The target was the MgtE intracellular N domain-containing protein from Ectothiorhodospiraceae.

Target sequence: MTELMNNTATTLDTAANDAVHALPWTDGALETVNTAVRMGEYGAARLRFLKLAEQSQIRVLQHIPQKEAIRLAGGLPPYTVARLFEQLPRPLGRAIIQALPEVKRQGVVVILNHRRSHAPRQQAMG

Starting binder sequence: SEEEIIEIIKDLIELLEDLIREFKSYSEKYAKNPKSKKYKKIVKQLGIVIIWIIEDIKIQIKLMN

Folding the sequences together gives this model.
């Protein structure tokens, strides 16, 4: 019993260390999104992606190949796309927007225009 | 995180309120000028986005589980 559990723990530690060294970030949630993307399971990838904190979402989109980032983002809700567009590097954000179907792209533009009208009301004095 | 999801829902609700207000305003303009292709397009576009924002709220609620 004890020896078997020790061997199991050692194997798990080795696998976890390999995963950590293979990625710039050691966030298991980031790896599960990337794994789903590499498997072509974009529905699952988007669900896992939506559960990530915003900073992690930006990191994922910047670290996977641009073609896959565009495909992943193309199935996200338009509000999420708009919010991410405002924080992504401009070339990537434009590529994502331009790859959307026309009706969805128009919806994202409406949301972006609304957010600009209600974004920081005044630049802070400080 | 659940706190971030709640903040997104708050933002979505504020956006939805503004979009519904705009939708009502342009629907009235379209009713007064029913041949206007401009107002028709604006009303349809606002309606589609309102539906998407409602769907986004539903998704955020499911993510809280």
């Amino acid at each position: 019993m004890t020896e078997l559990m020790n061997n199991t723990a050692t194997t798990l530690d080795t696998a976890a260390n390999d995963a950590v060294h293979a990625l710039p970030w050691t966030d298991g949630a980031l790896e599960t999104v990337n794994t789903a993307v590499r498997m072509g399971e974009y529905g699952a990838a988007r669900l896992r992606f939506l559960k990530l904190a915003e900073q992690s979402q930006i990191r994922v989109l910047q670290h996977i190949p641009q073609k896959e980032a565009i495909r992943l983002a193309g199935g996200l809700p338009p509000y999420t796309v708009a919010r991410l567009f405002e924080q992504l590097p401009r070339p990537l954000g434009r590529a994502i927007i331009q790859a959307l179907p026309e009706v969805k792209r128009q919806g994202v533009v409406v949301i972006l225009n609304h957010r600009r009208s209600h974004a920081p009301r005044q630049q802070a004095m400080g | 995180s659940e706190e971030e999801i709640i903040e997104i829902i708050k933002d979505l609700i504020e956006l939805l309120e503004d979009l519904i207000r705009e939708f009502k305003s342009y629907s009235e303009k379209y009713a007064k000028n029913p041949k206007s292709k401009k107002y028709k397009k604006i009303v349809k576009q606002l309606g589609i986005v309102i539906i998407w924002i409602i769907e986004d709220i539903k998704i955020q609620i499911k993510l809280m589980n």

Every structure and binding outcome described here was predicted by computation, and none was measured.

Variant 1 changed the starting binder's alanine 31 to lysine and aspartate 56 to glutamate, and was predicted to bind much more tightly. Asp56, on the second helix, had only rested against the target's Pro77. Glu56, one carbon longer, also packed against Tyr79 and formed hydrogen bonds to the backbone of Tyr79 and Thr80 and to the Thr80 side chain. That reach probably explained the gain, as position 31 made no lasting contact either way, though the mutations were not tested separately. This variant became the reference.

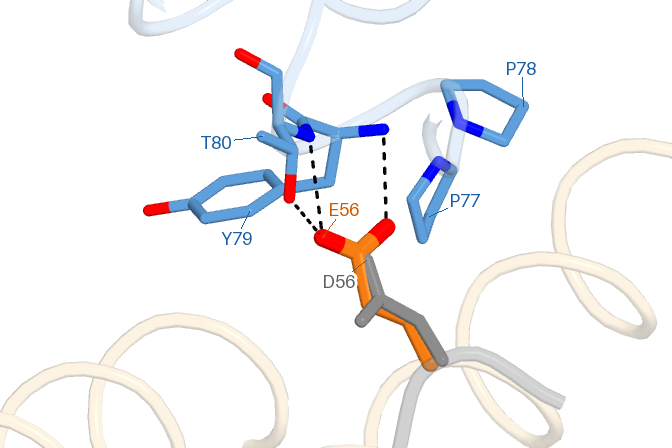
Aspartate 56 to glutamate, with the old side chain in gray, the new one in orange, and the target's Pro77, Pro78, Tyr79 and Thr80 in blue. These views use one predicted model apiece and draw its polar contacts as dashes; the text follows the consensus of the predictions, so the two can differ.

Variant 2 combined glutamate 4 to tyrosine, leucine 15 to asparagine and isoleucine 59 to valine. Predicted affinity was far lower, and the binder could not be placed reliably. In the reference, Glu4 lay against the target's Ala53, Leu15 against Tyr79 and His114, and Ile59 just grazed Leu50 and Pro77. Polar asparagine may have suited that aromatic surface poorly, but any of the three could have contributed.

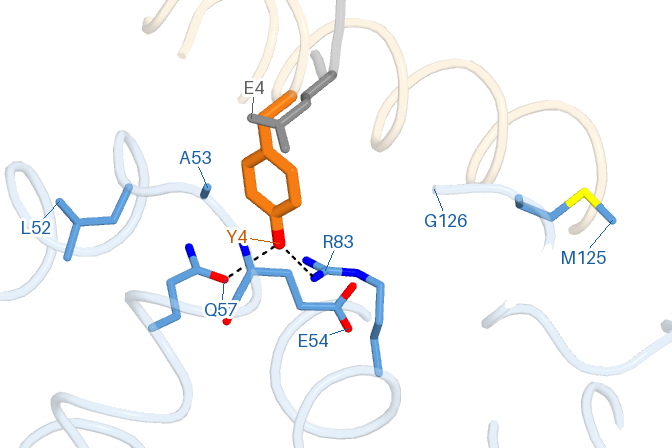
Glutamate 4 to tyrosine, near the target's Ala53, Glu54 and Arg83.

Variant 3 took isoleucine 42 to methionine and glutamate 56 to isoleucine, with a strongly negative predicted effect and no dependable pose. Ile42 had made no regular contact. An isoleucine side chain cannot supply the hydrogen bonds that Glu56 made to the target's Tyr79 and Thr80, so position 56 was the likelier cause.

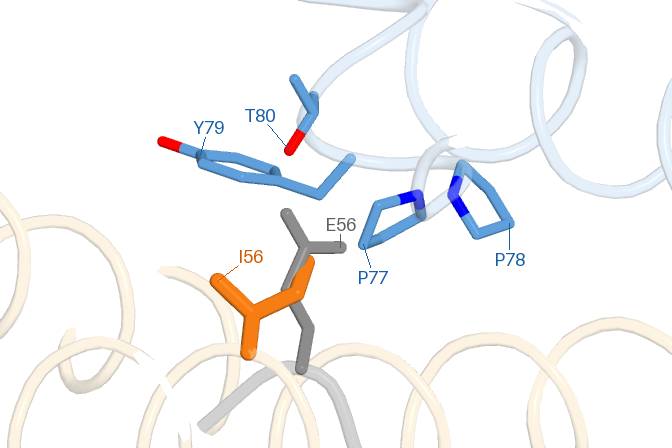
Glutamate 56 to isoleucine, beside target residues Pro77 through Thr80.

Variant 4, isoleucine 59 to threonine alone, was predicted to bind far more weakly, with its placement uncertain. Ile59 had only brushed the target's Leu50 and Pro77, too little to explain the loss. A larger nonpolar side chain may have been needed there to support the binder's own fold.

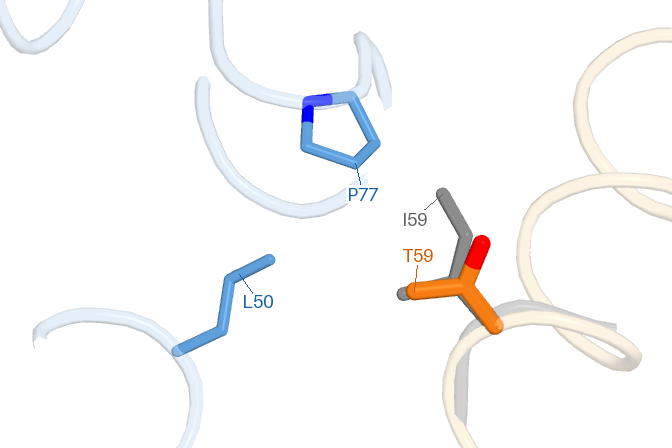
Isoleucine 59 to threonine, with the target's Leu50 and Pro77.

In variant 5, isoleucine 42 to tyrosine and leucine 63 to methionine lowered predicted affinity. Leu63 had packed against the target's Leu50 and Lys51, whereas Met63 scarcely reached Leu50, and Tyr42 only skimmed Val110 and His114. Target His114 traded the binder's Asp18 for Leu19 and Glu22, and Glu56 lost its bond to the Tyr79 backbone. Branched leucine may have fitted its patch better than flexible methionine.

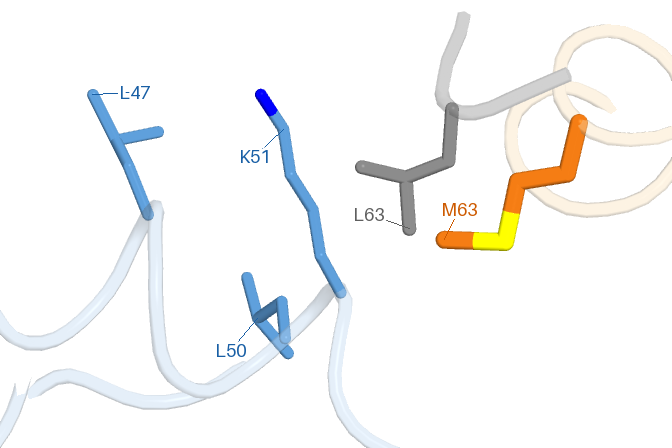
Leucine 63 to methionine, by the target's Leu47, Leu50 and Lys51.

Variant 6 changed aspartate 18 to tyrosine. The predicted effect was sharply negative, and no trustworthy pose emerged. Asp18, on the first helix, had packed against and hydrogen-bonded to the target's His114, a pairing that a bulky ring presumably could not reproduce.

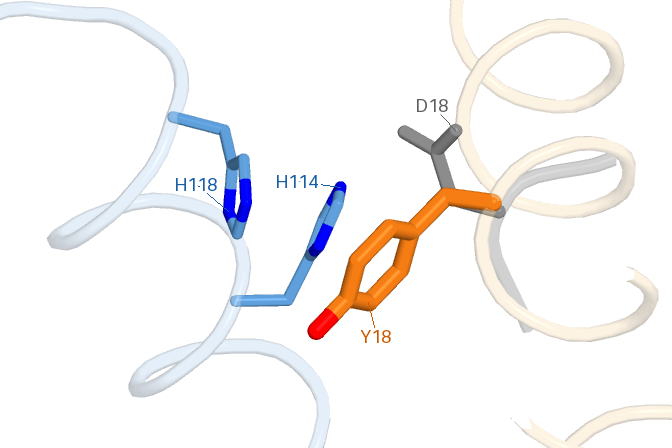
Aspartate 18 to tyrosine, facing the target's His114 and His118.

Variant 7 paired leucine 12 to valine with glutamate 22 to lysine and was predicted to bind much more weakly. Val12 still met the target's Tyr79, while Lys22 lost the faint contact Glu22 had with His114. Target Ile111 exchanged the binder's Val49 for Ile53. These modest changes did not account well for so large a drop.

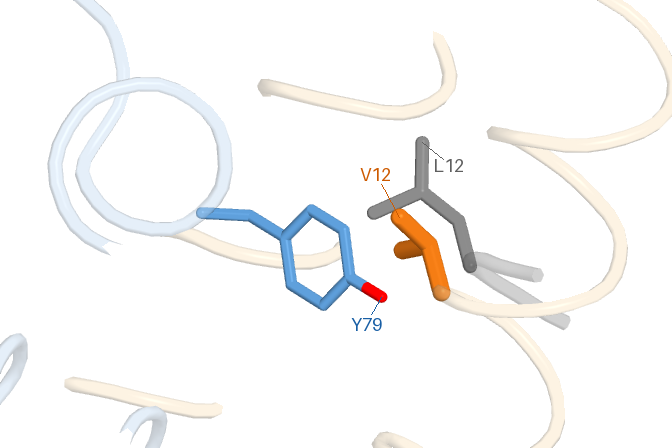
Leucine 12 to valine, next to the target's Tyr79.

For variant 8, leucine 15 to tryptophan, predicted affinity was much lower. Leu15 had lain against the target's Tyr79 and His114. Trp15 met Val110, Ile111 and His114 instead, and the binder shifted. Its Asp11 gained a hydrogen bond to Tyr79 and its Ile59 packed on Pro77, but Asp18 let go of His114 and Val49 of Ile111. The large indole ring seemed to push the binder out of position.

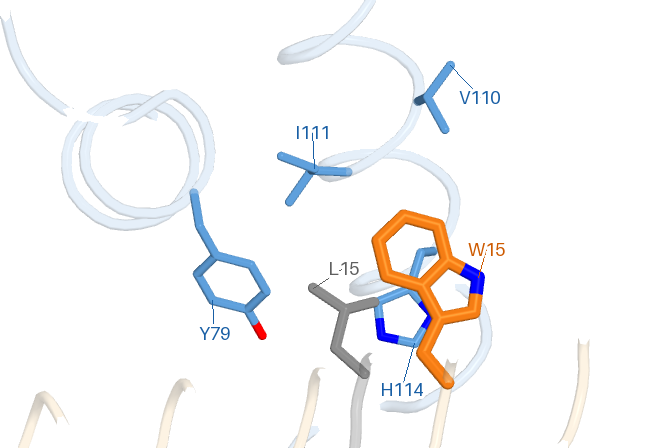
Leucine 15 to tryptophan, among the target's Tyr79, Val110, Ile111 and His114.

Variant 9 carried aspartate 18 to serine, glutamine 45 to lysine and isoleucine 53 to alanine, and the predicted effect was negative. Ser18 hardly touched the target's His114 and His118 and lacked the aspartate's hydrogen bond. Lys45 kept the contact with Val110, while Ala53 lost a light touch on Tyr79 and Ile111. Either shortened side chain could have been responsible.

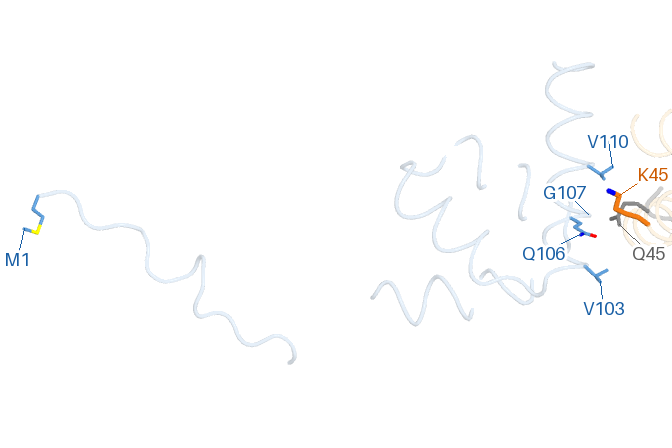
Glutamine 45 to lysine, near the target's Val103, Gln106, Gly107 and Val110.

Variant 10, glutamine 45 to isoleucine, was predicted to bind much more tightly. Gln45 had packed against the target's Val110, and Ile45 packed against Gln106 instead. The binder's Val49 also left Val110, while its Ile8 gained contacts with Tyr79 and Arg83. A compact nonpolar side chain may have seated the second helix better along this largely hydrophobic stretch. This variant became the reference.

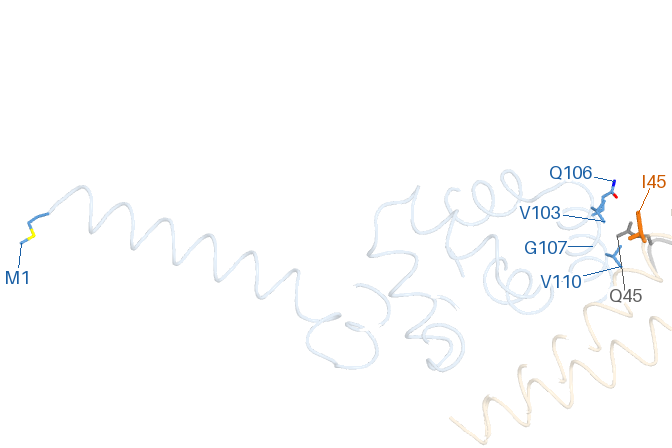
Glutamine 45 to isoleucine, near the target's Val103, Gln106, Gly107 and Val110.

Variant 11 changed glutamate 4 to aspartate and tryptophan 52 to glycine, and predicted affinity fell steeply. Trp52 had spanned the target's Pro78, Val103 and Lys104, none of which glycine reached. Asp4 lacked the hydrogen bond from Glu4 to the backbone of target Glu54, and the binder's Ile8 left Arg83. Replacing a broad ring with a residue that also weakens helices was probably the main cost.

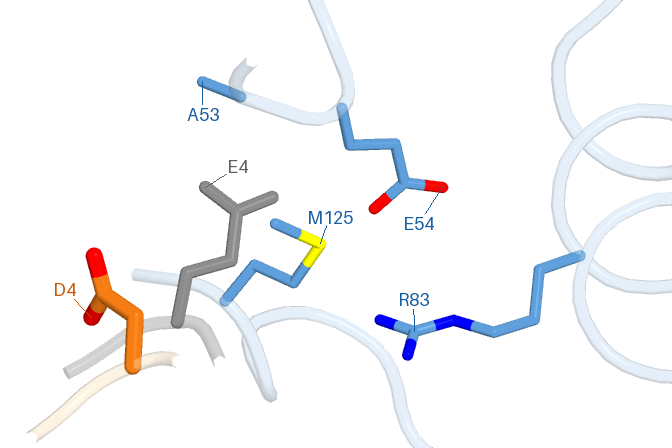
Glutamate 4 to aspartate, with the target's Ala53, Glu54 and Arg83.

Variant 12 combined glutamate 4 to aspartate, leucine 12 to alanine and valine 49 to threonine, with a large negative predicted effect. Thr49 kept the target's Ile111 but lost Gly107, perhaps because a hydroxyl suited that nonpolar spot poorly. Asp4 only grazed Ala53. Ala12 still met Tyr79, although the binder's Ile8 no longer did, and Asp18 lost its hydrogen bond to His114 as Leu19 and Glu22 moved in.

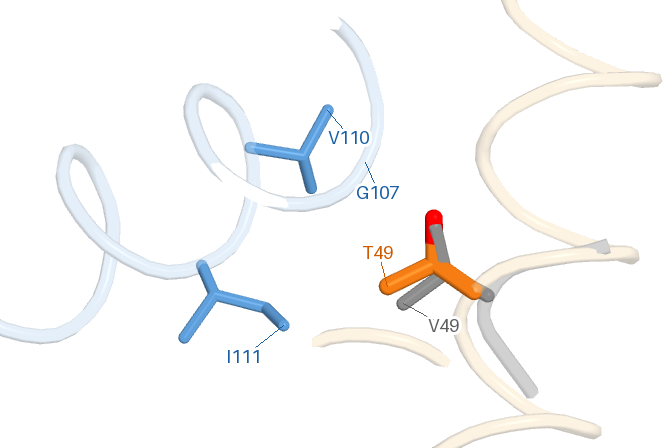
Valine 49 to threonine, against the target's Gly107, Val110 and Ile111.

Variant 13, glutamate 7 to lysine with leucine 12 to alanine, was predicted to bind more weakly. Position 7 had no steady contact in either form, and Ala12 stayed against the target's Tyr79. Again the binder's Ile8 left Tyr79, and Leu19 and Glu22 replaced Asp18 at His114. Both variants carrying Ala12 so far showed this rearrangement, though neither isolated its cause.

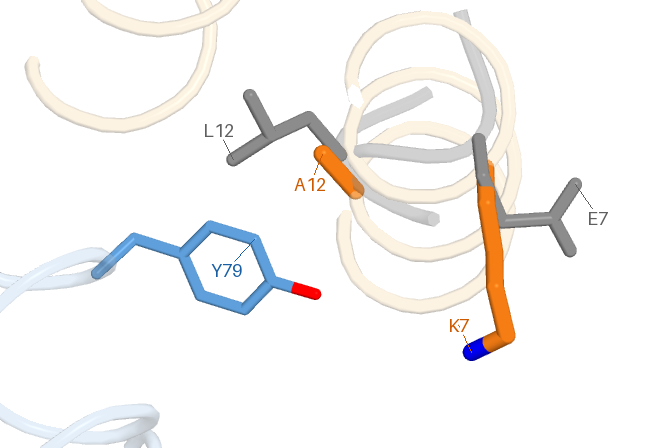
Leucine 12 to alanine and glutamate 7 to lysine, with the target's Tyr79.

Variant 14 made leucine 12 to valine, isoleucine 45 to serine and isoleucine 48 to asparagine. Predicted affinity was far lower, with no reliable placement. The original side chains had packed against the target's Tyr79, Gln106 and Val103, respectively. Two polar replacements on the second helix plausibly spoiled its hydrophobic face.

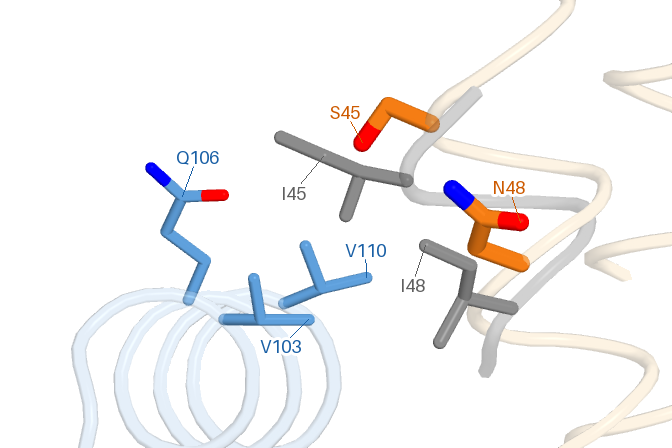
Isoleucine 45 to serine and isoleucine 48 to asparagine, by the target's Val103, Gln106 and Val110.

In variant 15, isoleucine 48 to alanine alone had a negative predicted effect. Ile48 had packed against the target's Val103, which Ala48 barely reached. The position evidently benefited from a nonpolar side chain long enough to cover that valine.

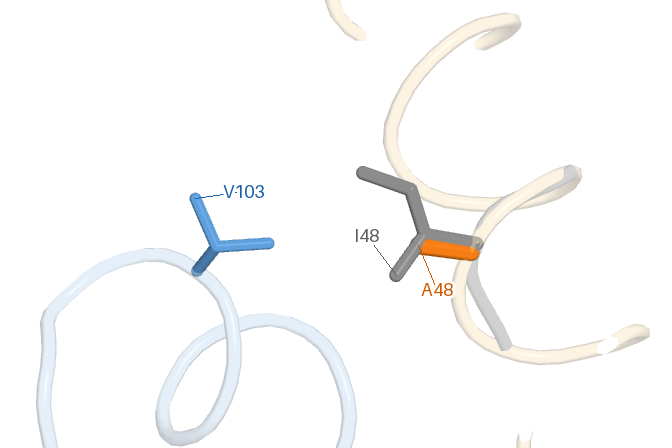
Isoleucine 48 to alanine, opposite the target's Val103.

Variant 16 changed glutamate 4 to aspartate, aspartate 11 to glycine and isoleucine 53 to leucine, and was predicted to bind more tightly. Glu4 had bonded to the backbone of the target's Glu54 but also sat near its negative charge, whereas Asp4 merely brushed Ala53. Position 11 still grazed Tyr79, and position 53 still grazed Tyr79 and Ile111. Reduced repulsion may have helped, but Asp4 had also appeared in two variants predicted to be much weaker, and no single mutation could be credited. This variant became the reference.

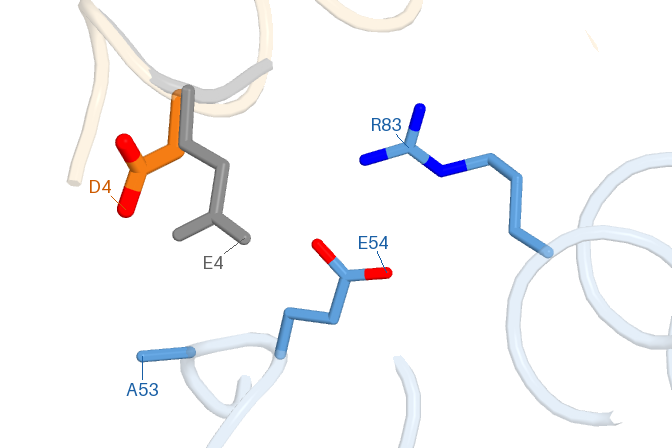
Glutamate 4 to aspartate, beside the target's Ala53, Glu54 and Arg83.

Variant 17 combined isoleucine 48 to alanine, tryptophan 52 to tyrosine and leucine 53 to lysine, and predicted affinity was much lower. Ala48 lost the target's Val103, Tyr52 held none of the tryptophan's contacts, and Lys53 packed against Ile111. The binder shifted, with its Leu15 leaving Tyr79, Ile45 leaving Gln106 and Val49 leaving Gly107. New hydrogen bonds from its Ser1 and Asp4 to the backbone of target Lys51, Leu52 and Glu54 apparently could not replace that packing.

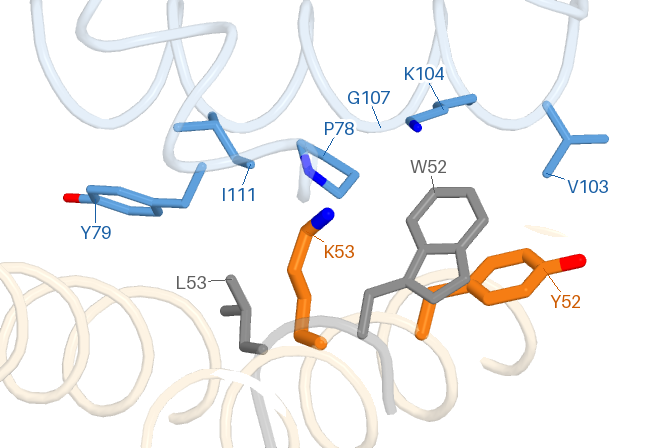
Tryptophan 52 to tyrosine and leucine 53 to lysine, with the target's Pro78, Tyr79, Val103, Lys104 and Ile111.

Variant 18, leucine 12 to alanine with leucine 15 to alanine, left predicted affinity essentially unchanged. Ala12 kept the target's Tyr79, while Ala15 retained His114 but lost Tyr79 and Ile111. The binder's Ser1 and Asp4 gained hydrogen bonds to the backbone of target Lys51, Leu52 and Glu54, possibly offsetting the loss. The reference was kept.

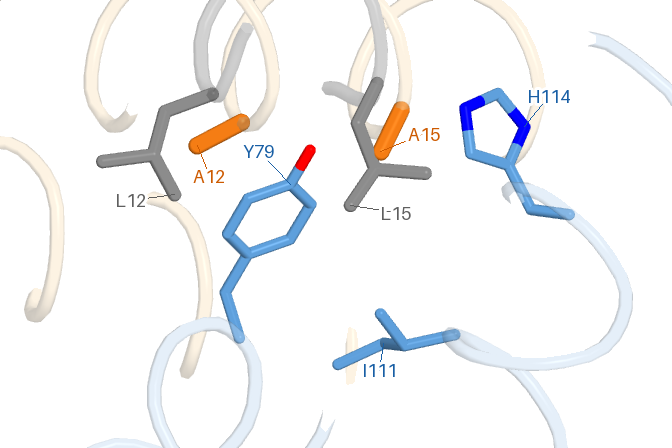
Leucine 12 to alanine and leucine 15 to alanine, near the target's Tyr79, Ile111 and His114.

Variant 19 introduced aspartate 18 to tyrosine into the current reference and was predicted to bind more weakly. This time the ring found a place against the target's His114 and His118, but the hydrogen bond to His114 was gone. Added packing seemed a poor exchange for that polar contact.

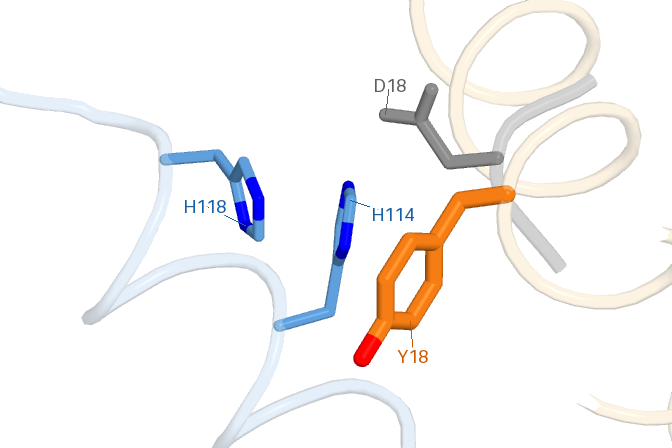
Aspartate 18 to tyrosine, alongside the target's His114 and His118.

Variant 16 was the best design overall, with a confidently modelled interface and much higher predicted affinity than the start. It carried Asp4, Gly11, Lys31, Ile45, Leu53 and Glu56.

Final binder sequence: SEEDIIEIIKGLIELLEDLIREFKSYSEKYKKNPKSKKYKKIVKILGIVIIWLIEEIKIQIKLMN

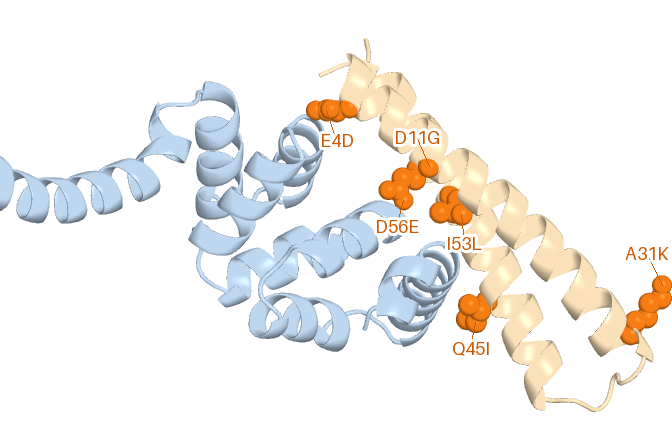
The final complex, with the target in pale blue, the binder in pale orange and the side chains that differ from the start as orange spheres.

The predictions favored a nonpolar face on the binder's second helix: Ile45 against the target's Gln106, Ile48 against Val103, Val49 against Gly107 and Ile111, Trp52 across Pro78, Val103 and Lys104, and Leu63 against Leu50 and Lys51. They also favored two acidic side chains, Glu56 with the reach to hydrogen-bond at the target's Tyr79 and Thr80, and Asp18 paired with His114. On the first helix, the binder's Ile8, Leu12 and Leu15 covered Tyr79 and Leu19 met Val110, although alanine at both 12 and 15 was tolerated.

On their own, tryptophan at binder position 15, tyrosine at 18, alanine at 48 and threonine at 59 each lowered predicted affinity. Variants that replaced Trp52 or Glu56, or made the second helix's nonpolar face smaller or more polar, were also disfavored, though mostly on evidence from combined mutations.